# Designing a minibinder against C2-domain ABA-related 11

The binder covered a patch of the seed plant protein C2-DOMAIN ABA-RELATED 11 made up of a helix, a strand and the loops beside them. The surface mixed greasy leucines and valines with positively charged arginines and a lysine.

Target sequence: MGEPLGLLQVTVIQGKKLVIRDFKSSDPYVIVKLGNESAKTKVINNCLNPVWNEELNFTLKDPAAVLALEVFDKDRFKADDKMGHASLSLQPLISVARLRHVVRVSSGETTLRKVLPDPENCVSRESTISCIDGEVVQSVWLRLCAVESGEIELKIKLIDPPGTNK

Starting binder: DIEEIEEKFEKIKRKVEKGEGDFKELLELLEVLFRELIRAQNAGEFDPEEQEELFDKAEELLIEIEERERRRNESEEKEEEEQ

In silico complex, binder last:
């Protein structure tokens, strides 16, 4: 029974303090993976604080899903260097999506859940999951692992499948 | 207060286990519980481990309420078919 939980819109907003991989700077891009699906951002040349604001879309099927990010330095003459990676459990987002049908919220934005930084996760700042006119949105900053510095800011929206119960 | 939240949680759980309360009543009680959880979270009243545990328990309770309703509807359908 492969009924999807919804459409996951991942906006890769920006990176901050990314590591240097080419003498003075880097040409970063982000690969985002969910299950067997993969998508990547454009490359931002010569920038350690890139702004992508790029929306990548995925089908969410697994309630235990984990979003994975890998950041690379684009190189023309050799293999792209790794600039770190991060992951984010989507369980809190999915939980809020289930619970919003029980809790009546007023129009506008209401924070329903918070995900806090923890040694066992990549969340670097308090992350909020809110309901905005029926749509569930998470704002999050992820610290990059396997590198000495770097954070990625994401905005994640979960949209119910068309024609499912309200 | 976490103790009051736990008492509300246990009350709903007992009703579900005993087959008491209809679906609408149980969801209304659950909504009150969730609103208290959200208010307390946003006021900073939980440590992170308590927060995660309470929200997980509330979601599990929602699942149990939905499953009980599904089983009751199946039983009613079988009785109608047999008559």
């Amino acid at each position: 029974m492969g009924e999807p939980l919804g459409l996951l819109q991942v906006t890769v907003i920006q990176g901050k303090k990314l590591v240097i991989r080419d003498f003075k700077s880097s040409d970063p891009y982000v690969i985002v993976k969910l299950g067997n699906e993969s998508a990547k951002t454009k490359v931002i040349n010569n920038c350690l604080n890139p702004v992508w604001n790029e929306e990548l879309n995925f089908t969410l099927k697994d309630p235990a899903a984990v979003l994975a990010l890998e950041v690379f330095d684009k190189d023309r003459f050799k293999a792209d260097d790794k600039m770190g990676h991060a992951s984010l459990s989507l369980q809190p987002l999915i939980s809020v999506a289930r619970l919003r049908h029980v809790v009546r919220v007023s129009s506008g934005e209401t924070t329903l859940r918070k995900v806090l930084p923890d040694p066992e996760n990549c969340v670097s700042r308090e992350s909020t999951i809110s309901c905005i006119d029926g749509e569930v949105v998470q704002s999050v900053w992820l610290r990059l692992c396997a590198v000495e510095s770097g954070e990625i800011e994401l905005k994640i929206k979960l949209i119910d499948p068309p024609g499912t119960n309200k | 207060d976490i103790e009051e939240i736990e008492e509300k949680f246990e009350k709903i759980k007992r009703k579900v286990e005993k087959g008491e309360g209809d679906f609408k009543e149980l969801l209304e009680l659950l909504e009150v519980l969730f609103r208290e959880l959200i208010r307390a979270q946003n006021a900073g009243e939980f440590d992170p481990e308590e927060q995660e545990e309470l929200f997980d328990k509330a979601e599990e309770l929602l699942i149990e309420i939905e499953e009980r309703e599904r089983r009751r509807n199946e039983s009613e359908e079988k009785e109608e078919e047999e008559q």

The 83-residue binder faced this patch with its second and third helices. Target Arg98, Leu99 and Val102 lay in the helix, Val103 and Arg104 in the following loop, Thr111 through Val115 in the strand, and Leu116 just beyond it. Every residue numbered above 83 below belongs to the target, and every swap was in the binder.

All structures and effects on binding here were a prediction model's best guesses, and none was measured. A script chose the swaps, and each variant was compared with the best design so far, the baseline.

1. Once p.Glu52Asp/p.Lys57Phe was in the sequence, predicted affinity was higher. Both positions lay in the third helix. The shorter Asp52 kept the salt bridge that glutamate had made with target Arg113, while position 57 had no lasting contact as either lysine or phenylalanine. Nearby, binder Asp56 and Glu59 gained hydrogen bonds to Gln91 and Ala58 settled against Leu99, although Asn42 lost its bond to the Thr111 backbone. A better seating of the third helix may explain the gain, but neither swap could be credited alone. Both entered the baseline.

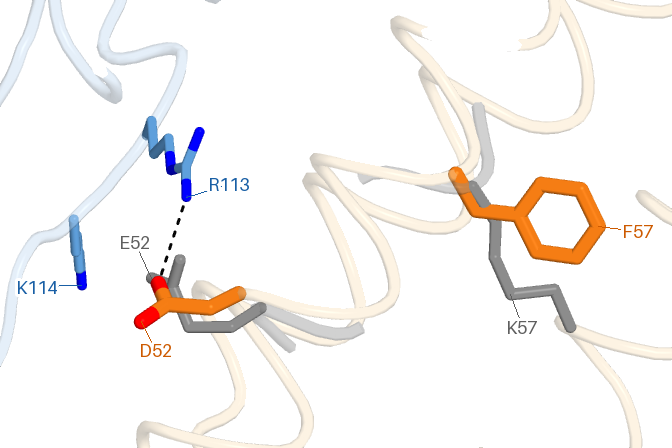
The p.Glu52Asp/p.Lys57Phe swaps with target Arg113 and Lys114, showing old side chains in gray, new ones in orange and target residues in blue. Here and below, any dashes link polar atoms that lie close in one sampled model; a bond that most other predictions lack is treated as absent in the text.

2. The computed binding call for p.Arg35Gln/p.Gln51Thr was a loss. In the second helix, Gln35 still touched target Val103 but lacked arginine's hydrogen bond to the Arg104 backbone. In the third, Thr51 gave up glutamine's bond to the Lys114 backbone and found no replacement. Both new side chains were shorter and probably could not reach. Other contacts came and went, including a new salt bridge from binder Asp56 to Arg113, and the baseline stayed as it was.

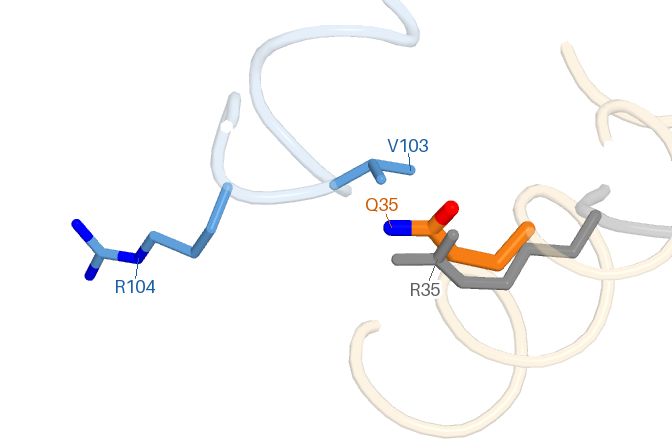
The p.Arg35Gln swap with target Val103 and Arg104.

3. Modelled affinity following p.Leu30Phe turned out lower. Leu30, in the second helix, had rested against target Val102. Phenylalanine kept that contact and also reached Leu99, but binder Ala58 lost its own contact with Leu99. The bigger ring may have crowded a space the two binder helices shared, so leucine was retained.

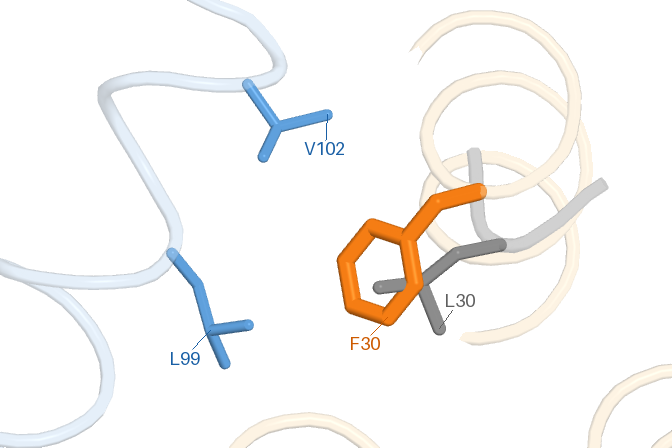
The p.Leu30Phe swap with target Leu99 and Val102.

4. With p.Asn42Asp in place, affinity was predicted to be higher. In the baseline, Asn42 of the second helix only grazed target Thr111 and Lys114. Aspartate, nearly the same shape but negatively charged, formed a salt bridge with Lys114. That pairing was the likely source of the gain, and Asp42 joined the baseline.

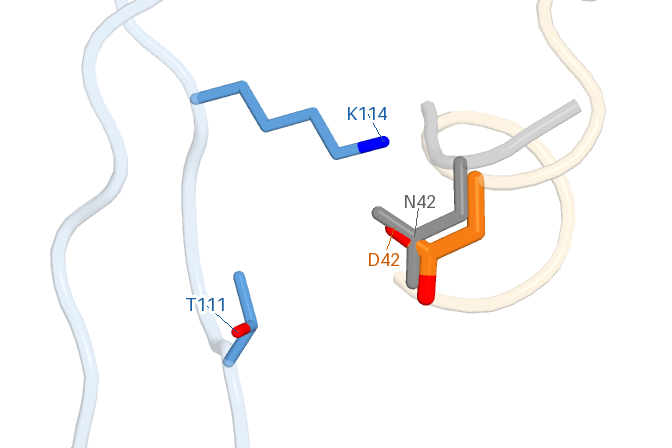
The p.Asn42Asp swap with target Thr111 and Lys114.

5. The predicted call for p.Glu66Asp was essentially no change. Glu66, in the third helix, had formed a salt bridge with target Arg98, and the shorter aspartate no longer held any contact. The bridge seemed dispensable, perhaps because ion pairs exposed to water often contribute little. The baseline kept glutamate.

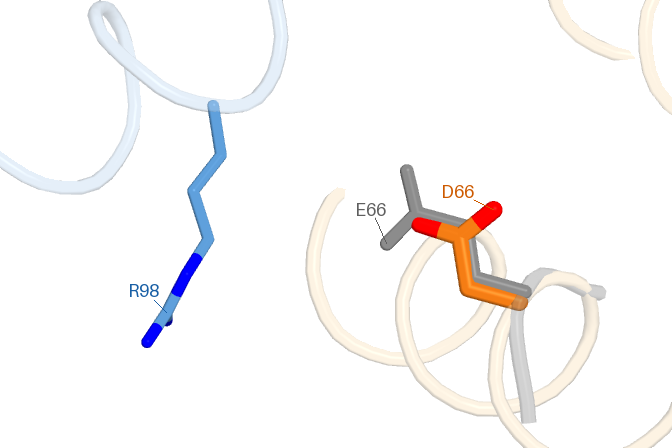
The p.Glu66Asp swap with target Arg98.

6. Computed affinity after p.Phe34Trp/p.Phe55Tyr came out much lower. Trp34, in the second helix, touched target Leu99 and Val103 just as phenylalanine had. Tyr55, in the third, stayed against Arg113 but traded packing with Leu112 for a hydrogen bond to its backbone. Binder Gln41 lost its own bond to that backbone, and Glu59 and Ile63 lost contact with Leu99 and Arg98, respectively. The tyrosine hydroxyl may have displaced Gln41, or the added bulk may have pried the surfaces apart. The pair was discarded with the cause unresolved.

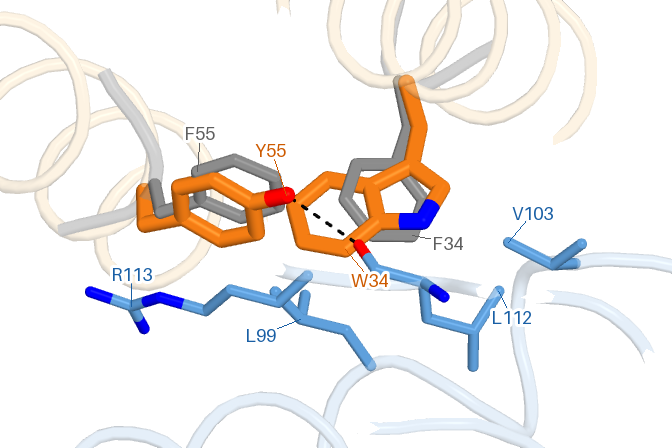
The p.Phe34Trp/p.Phe55Tyr swaps with target Leu99, Val103, Leu112 and Arg113.

7. Once p.Phe34Ile was introduced, expected affinity was about the same. Phenylalanine had lain against target Leu99 and Val103, whereas isoleucine lay against Val102 and Val103. Binder Glu59 also lost touch with Leu99. This hydrophobic spot apparently did not require an aromatic ring, but with nothing gained, Phe34 stayed.

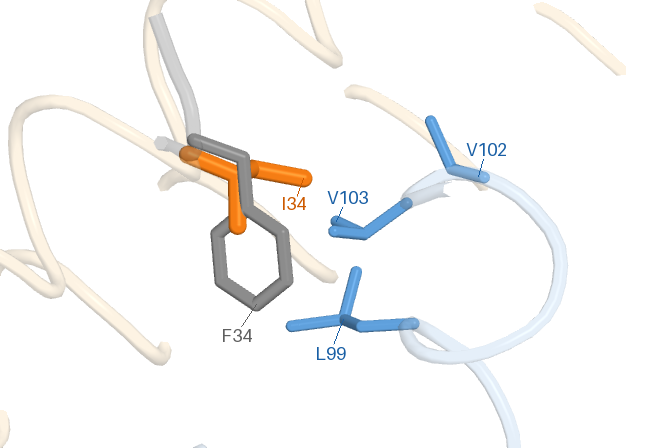
The p.Phe34Ile swap with target Leu99, Val102 and Val103.

8. The modelled binding call for p.Glu31Arg/p.Glu81His was a loss. Glu31, in the second helix, had touched target Val102 and Val103 and formed a salt bridge with Arg104. Arginine kept only Val102 and put a positive charge close to Arg104, while binder Arg35 slipped off Val103. Position 81, near the end of the third helix, made no stable contact in either form. Charge repulsion was the plausible cause, though it was not tested alone, and neither swap was kept.

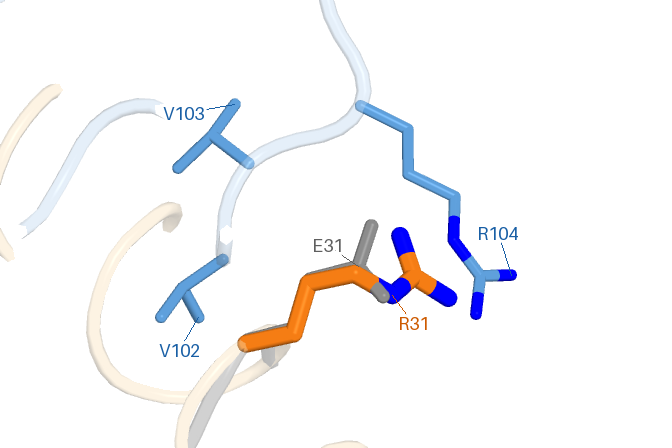
The p.Glu31Arg swap with target Val102, Val103 and Arg104.

9. Predicted affinity following p.Gln41Met turned out far lower. From the second helix, Gln41 had hydrogen bonded to the backbone of target Leu112 and Lys114 while lying along Arg113 and Lys114. Methionine, with no amide to donate and accept such bonds, merely leaned on Leu112. The links from binder Asp42 and Gln51 to Lys114 disappeared too. Phe55 gained contacts with Ser95, Val96 and Leu99, but these did not compensate. Gln41 appeared to anchor the binder to the strand, and it was retained.

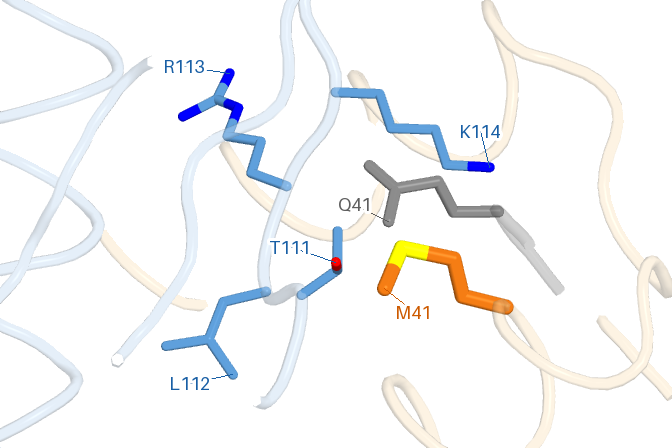
The p.Gln41Met swap with target Thr111, Leu112, Arg113 and Lys114.

10. With p.Leu30Glu/p.Leu62Ala in the sequence, computed affinity was much lower. Leu62, in the third helix, had nestled among target Arg98, Leu99 and Val102, and alanine only brushed the last two. Glu30 still met Val102 but brought a charge to a greasy surface, and binder Arg35 lost contact with Val103. Either swap could have weakened the hydrophobic cover over the target helix. Both leucines stayed.

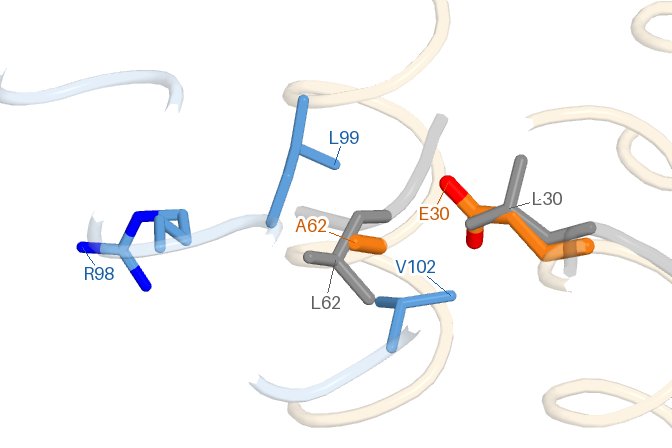
The p.Leu30Glu/p.Leu62Ala swaps with target Arg98, Leu99 and Val102.

11. The predicted call for p.Leu30Phe/p.Gln41Glu was a large loss. Phe30 again reached target Leu99 as well as Val102, and binder Ala58 again lost Leu99. Glu41 made neither of glutamine's backbone bonds and scarcely met Leu112 and Lys114, while Glu31 and Arg35 came away from Val103. The drop exceeded that for Phe30 alone on an earlier baseline, which suggested that Glu41 added to the damage. Despite the positive charges nearby, a carboxylate could not donate a hydrogen bond as the amide could. The variant was dropped.

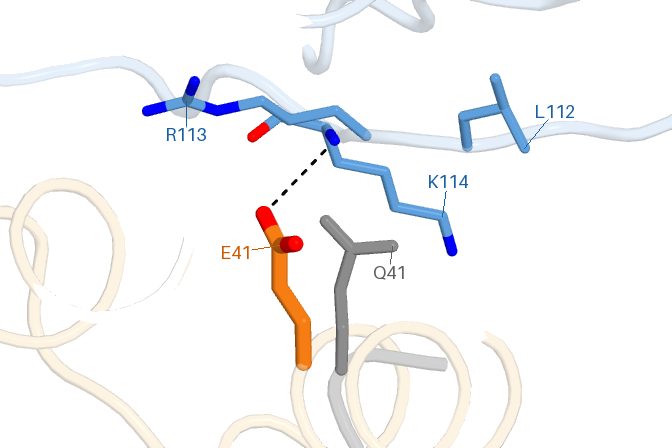
The p.Gln41Glu swap with target Leu112, Arg113 and Lys114.

12. Modelled affinity after p.Arg35Gln/p.Asp52Glu came out far lower. Gln35 lost the bond to the target Arg104 backbone and now hardly reached Val103. Glu52 lost aspartate's salt bridge with Arg113. Glutamate had made that bridge in the starting design, so length alone did not explain its absence. Losing polar links on both helices together may have been the problem, and the baseline was unchanged.

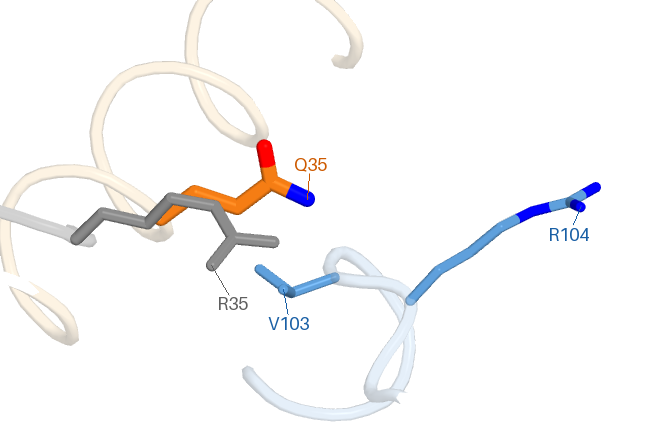
The p.Arg35Gln swap with target Val103 and Arg104.

13. Once p.Ile38Ala/p.Glu66Arg was in the sequence, expected affinity was much lower. Ile38, in the second helix, had pressed against target Leu112, which alanine only skimmed. Arg66 gave up the Arg98 salt bridge for a glancing contact with His101. Binder Phe34 picked up Leu112, but Glu59 and Ile63 lost their contacts with Leu99 and Arg98. Since variant 5 had shed the same bridge without a predicted cost, a gap at position 38 or the added positive charge seemed the likelier cause. Neither swap was adopted.

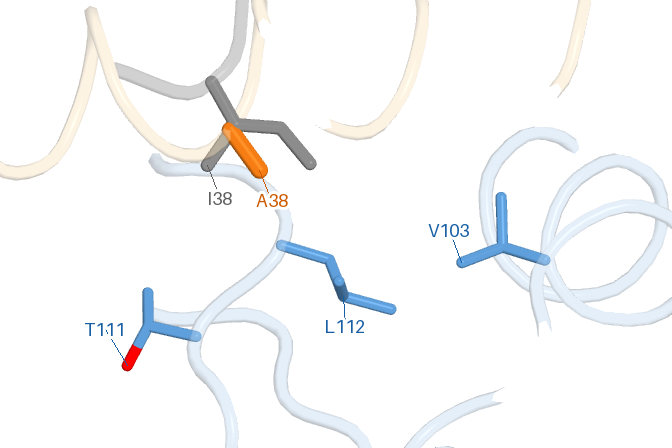
The p.Ile38Ala swap with target Val103, Thr111 and Leu112.

14. The computed binding call for p.Pro48Gln/p.Gln51Ile was a gain. In the third helix, Pro48 had touched only target Leu116. Glutamine kept that contact, added Val115 and hydrogen bonded to the Leu116 backbone. Ile51 exchanged glutamine's bond to the Lys114 backbone for hydrophobic contact with Leu116, and binder Asp42 lost its salt bridge with Lys114. A closer fit around Leu116 presumably outweighed those losses, although the swaps were not separated. Both passed into the baseline.

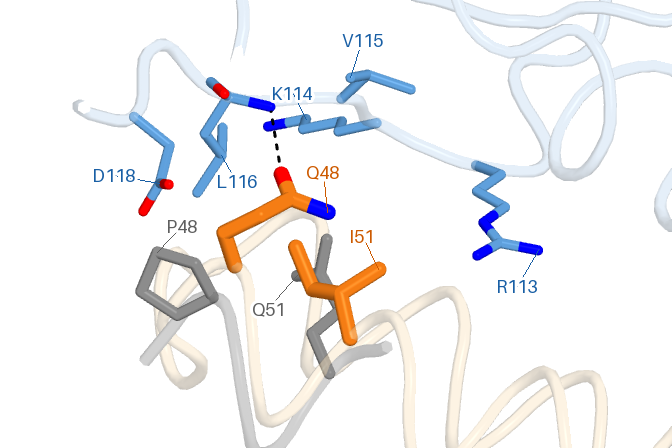
The p.Pro48Gln/p.Gln51Ile swaps with target Arg113, Lys114, Val115, Leu116 and Asp118.

15. Predicted affinity following p.Lys18Ala/p.Asp42Asn turned out lower. Position 18, in the first helix, had no persistent target contact before or after. Asp42 by now only grazed target Lys114, and asparagine gained a hydrogen bond to the Thr111 backbone. Elsewhere, binder Asp56 gained a salt bridge with Arg113, but Leu30 left Val102, and Gln48 lost both Val115 and its bond to Leu116. The contacts at the swapped positions did not explain the loss, though its direction agreed with the preference for aspartate in variant 4. The baseline stood.

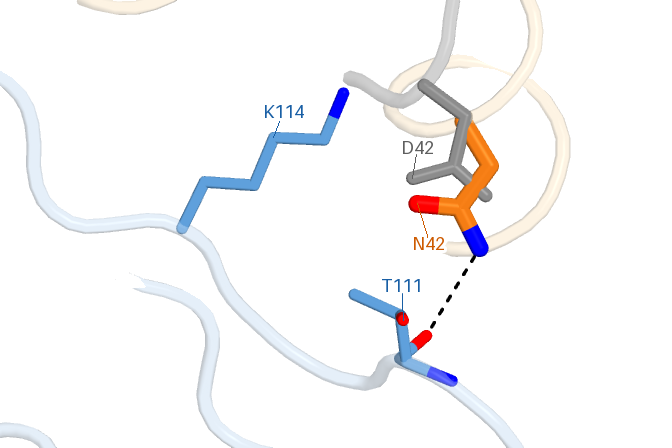
The p.Asp42Asn swap with target Thr111 and Lys114.

The best design overall was variant 14, carrying p.Asn42Asp/p.Pro48Gln/p.Gln51Ile/p.Glu52Asp/p.Lys57Phe. It was predicted to bind far better than the start, with a confidently modelled interface.

Final binder: DIEEIEEKFEKIKRKVEKGEGDFKELLELLEVLFRELIRAQDAGEFDQEEIDELFDFAEELLIEIEERERRRNESEEKEEEEQ

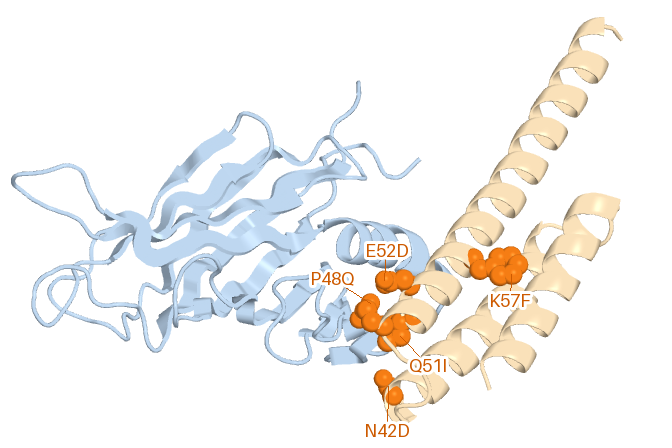
The final complex, with the target in pale blue, the binder in pale orange and the side chains that differ from the start as orange spheres.

## What the target wanted from a binder

Along the target strand, the predictions favored side chains that could hydrogen bond to the backbone. The clearest case was binder Gln41, which held Leu112 and Lys114. Just past the strand, Gln48 and Ile51 were favored as a pair around Leu116. Arg35 made a similar backbone bond at Arg104, and both variants that replaced it were predicted to bind less well.

Over target Leu99, Val102, Val103 and Leu112, the predictions favored well-fitted hydrophobic side chains: binder Leu30, Phe34, Ile38, Phe55 and Leu62, with isoleucine about as good at 34. Around the positive charges they favored acids, namely Glu31 near Arg104, Asp42 near Lys114 and Asp52 against Arg113. Glu59 paired with Arg98 but was never varied, while the salt bridge from Glu66 appeared optional.

The predictions argued against losing the amide at 41 or putting phenylalanine at 30. On the weaker evidence of paired swaps, they also disfavored larger rings at 34 and 55, alanine at 38 or 62, a charge at 30, and arginine at 31 or 66, close to the target's own arginines.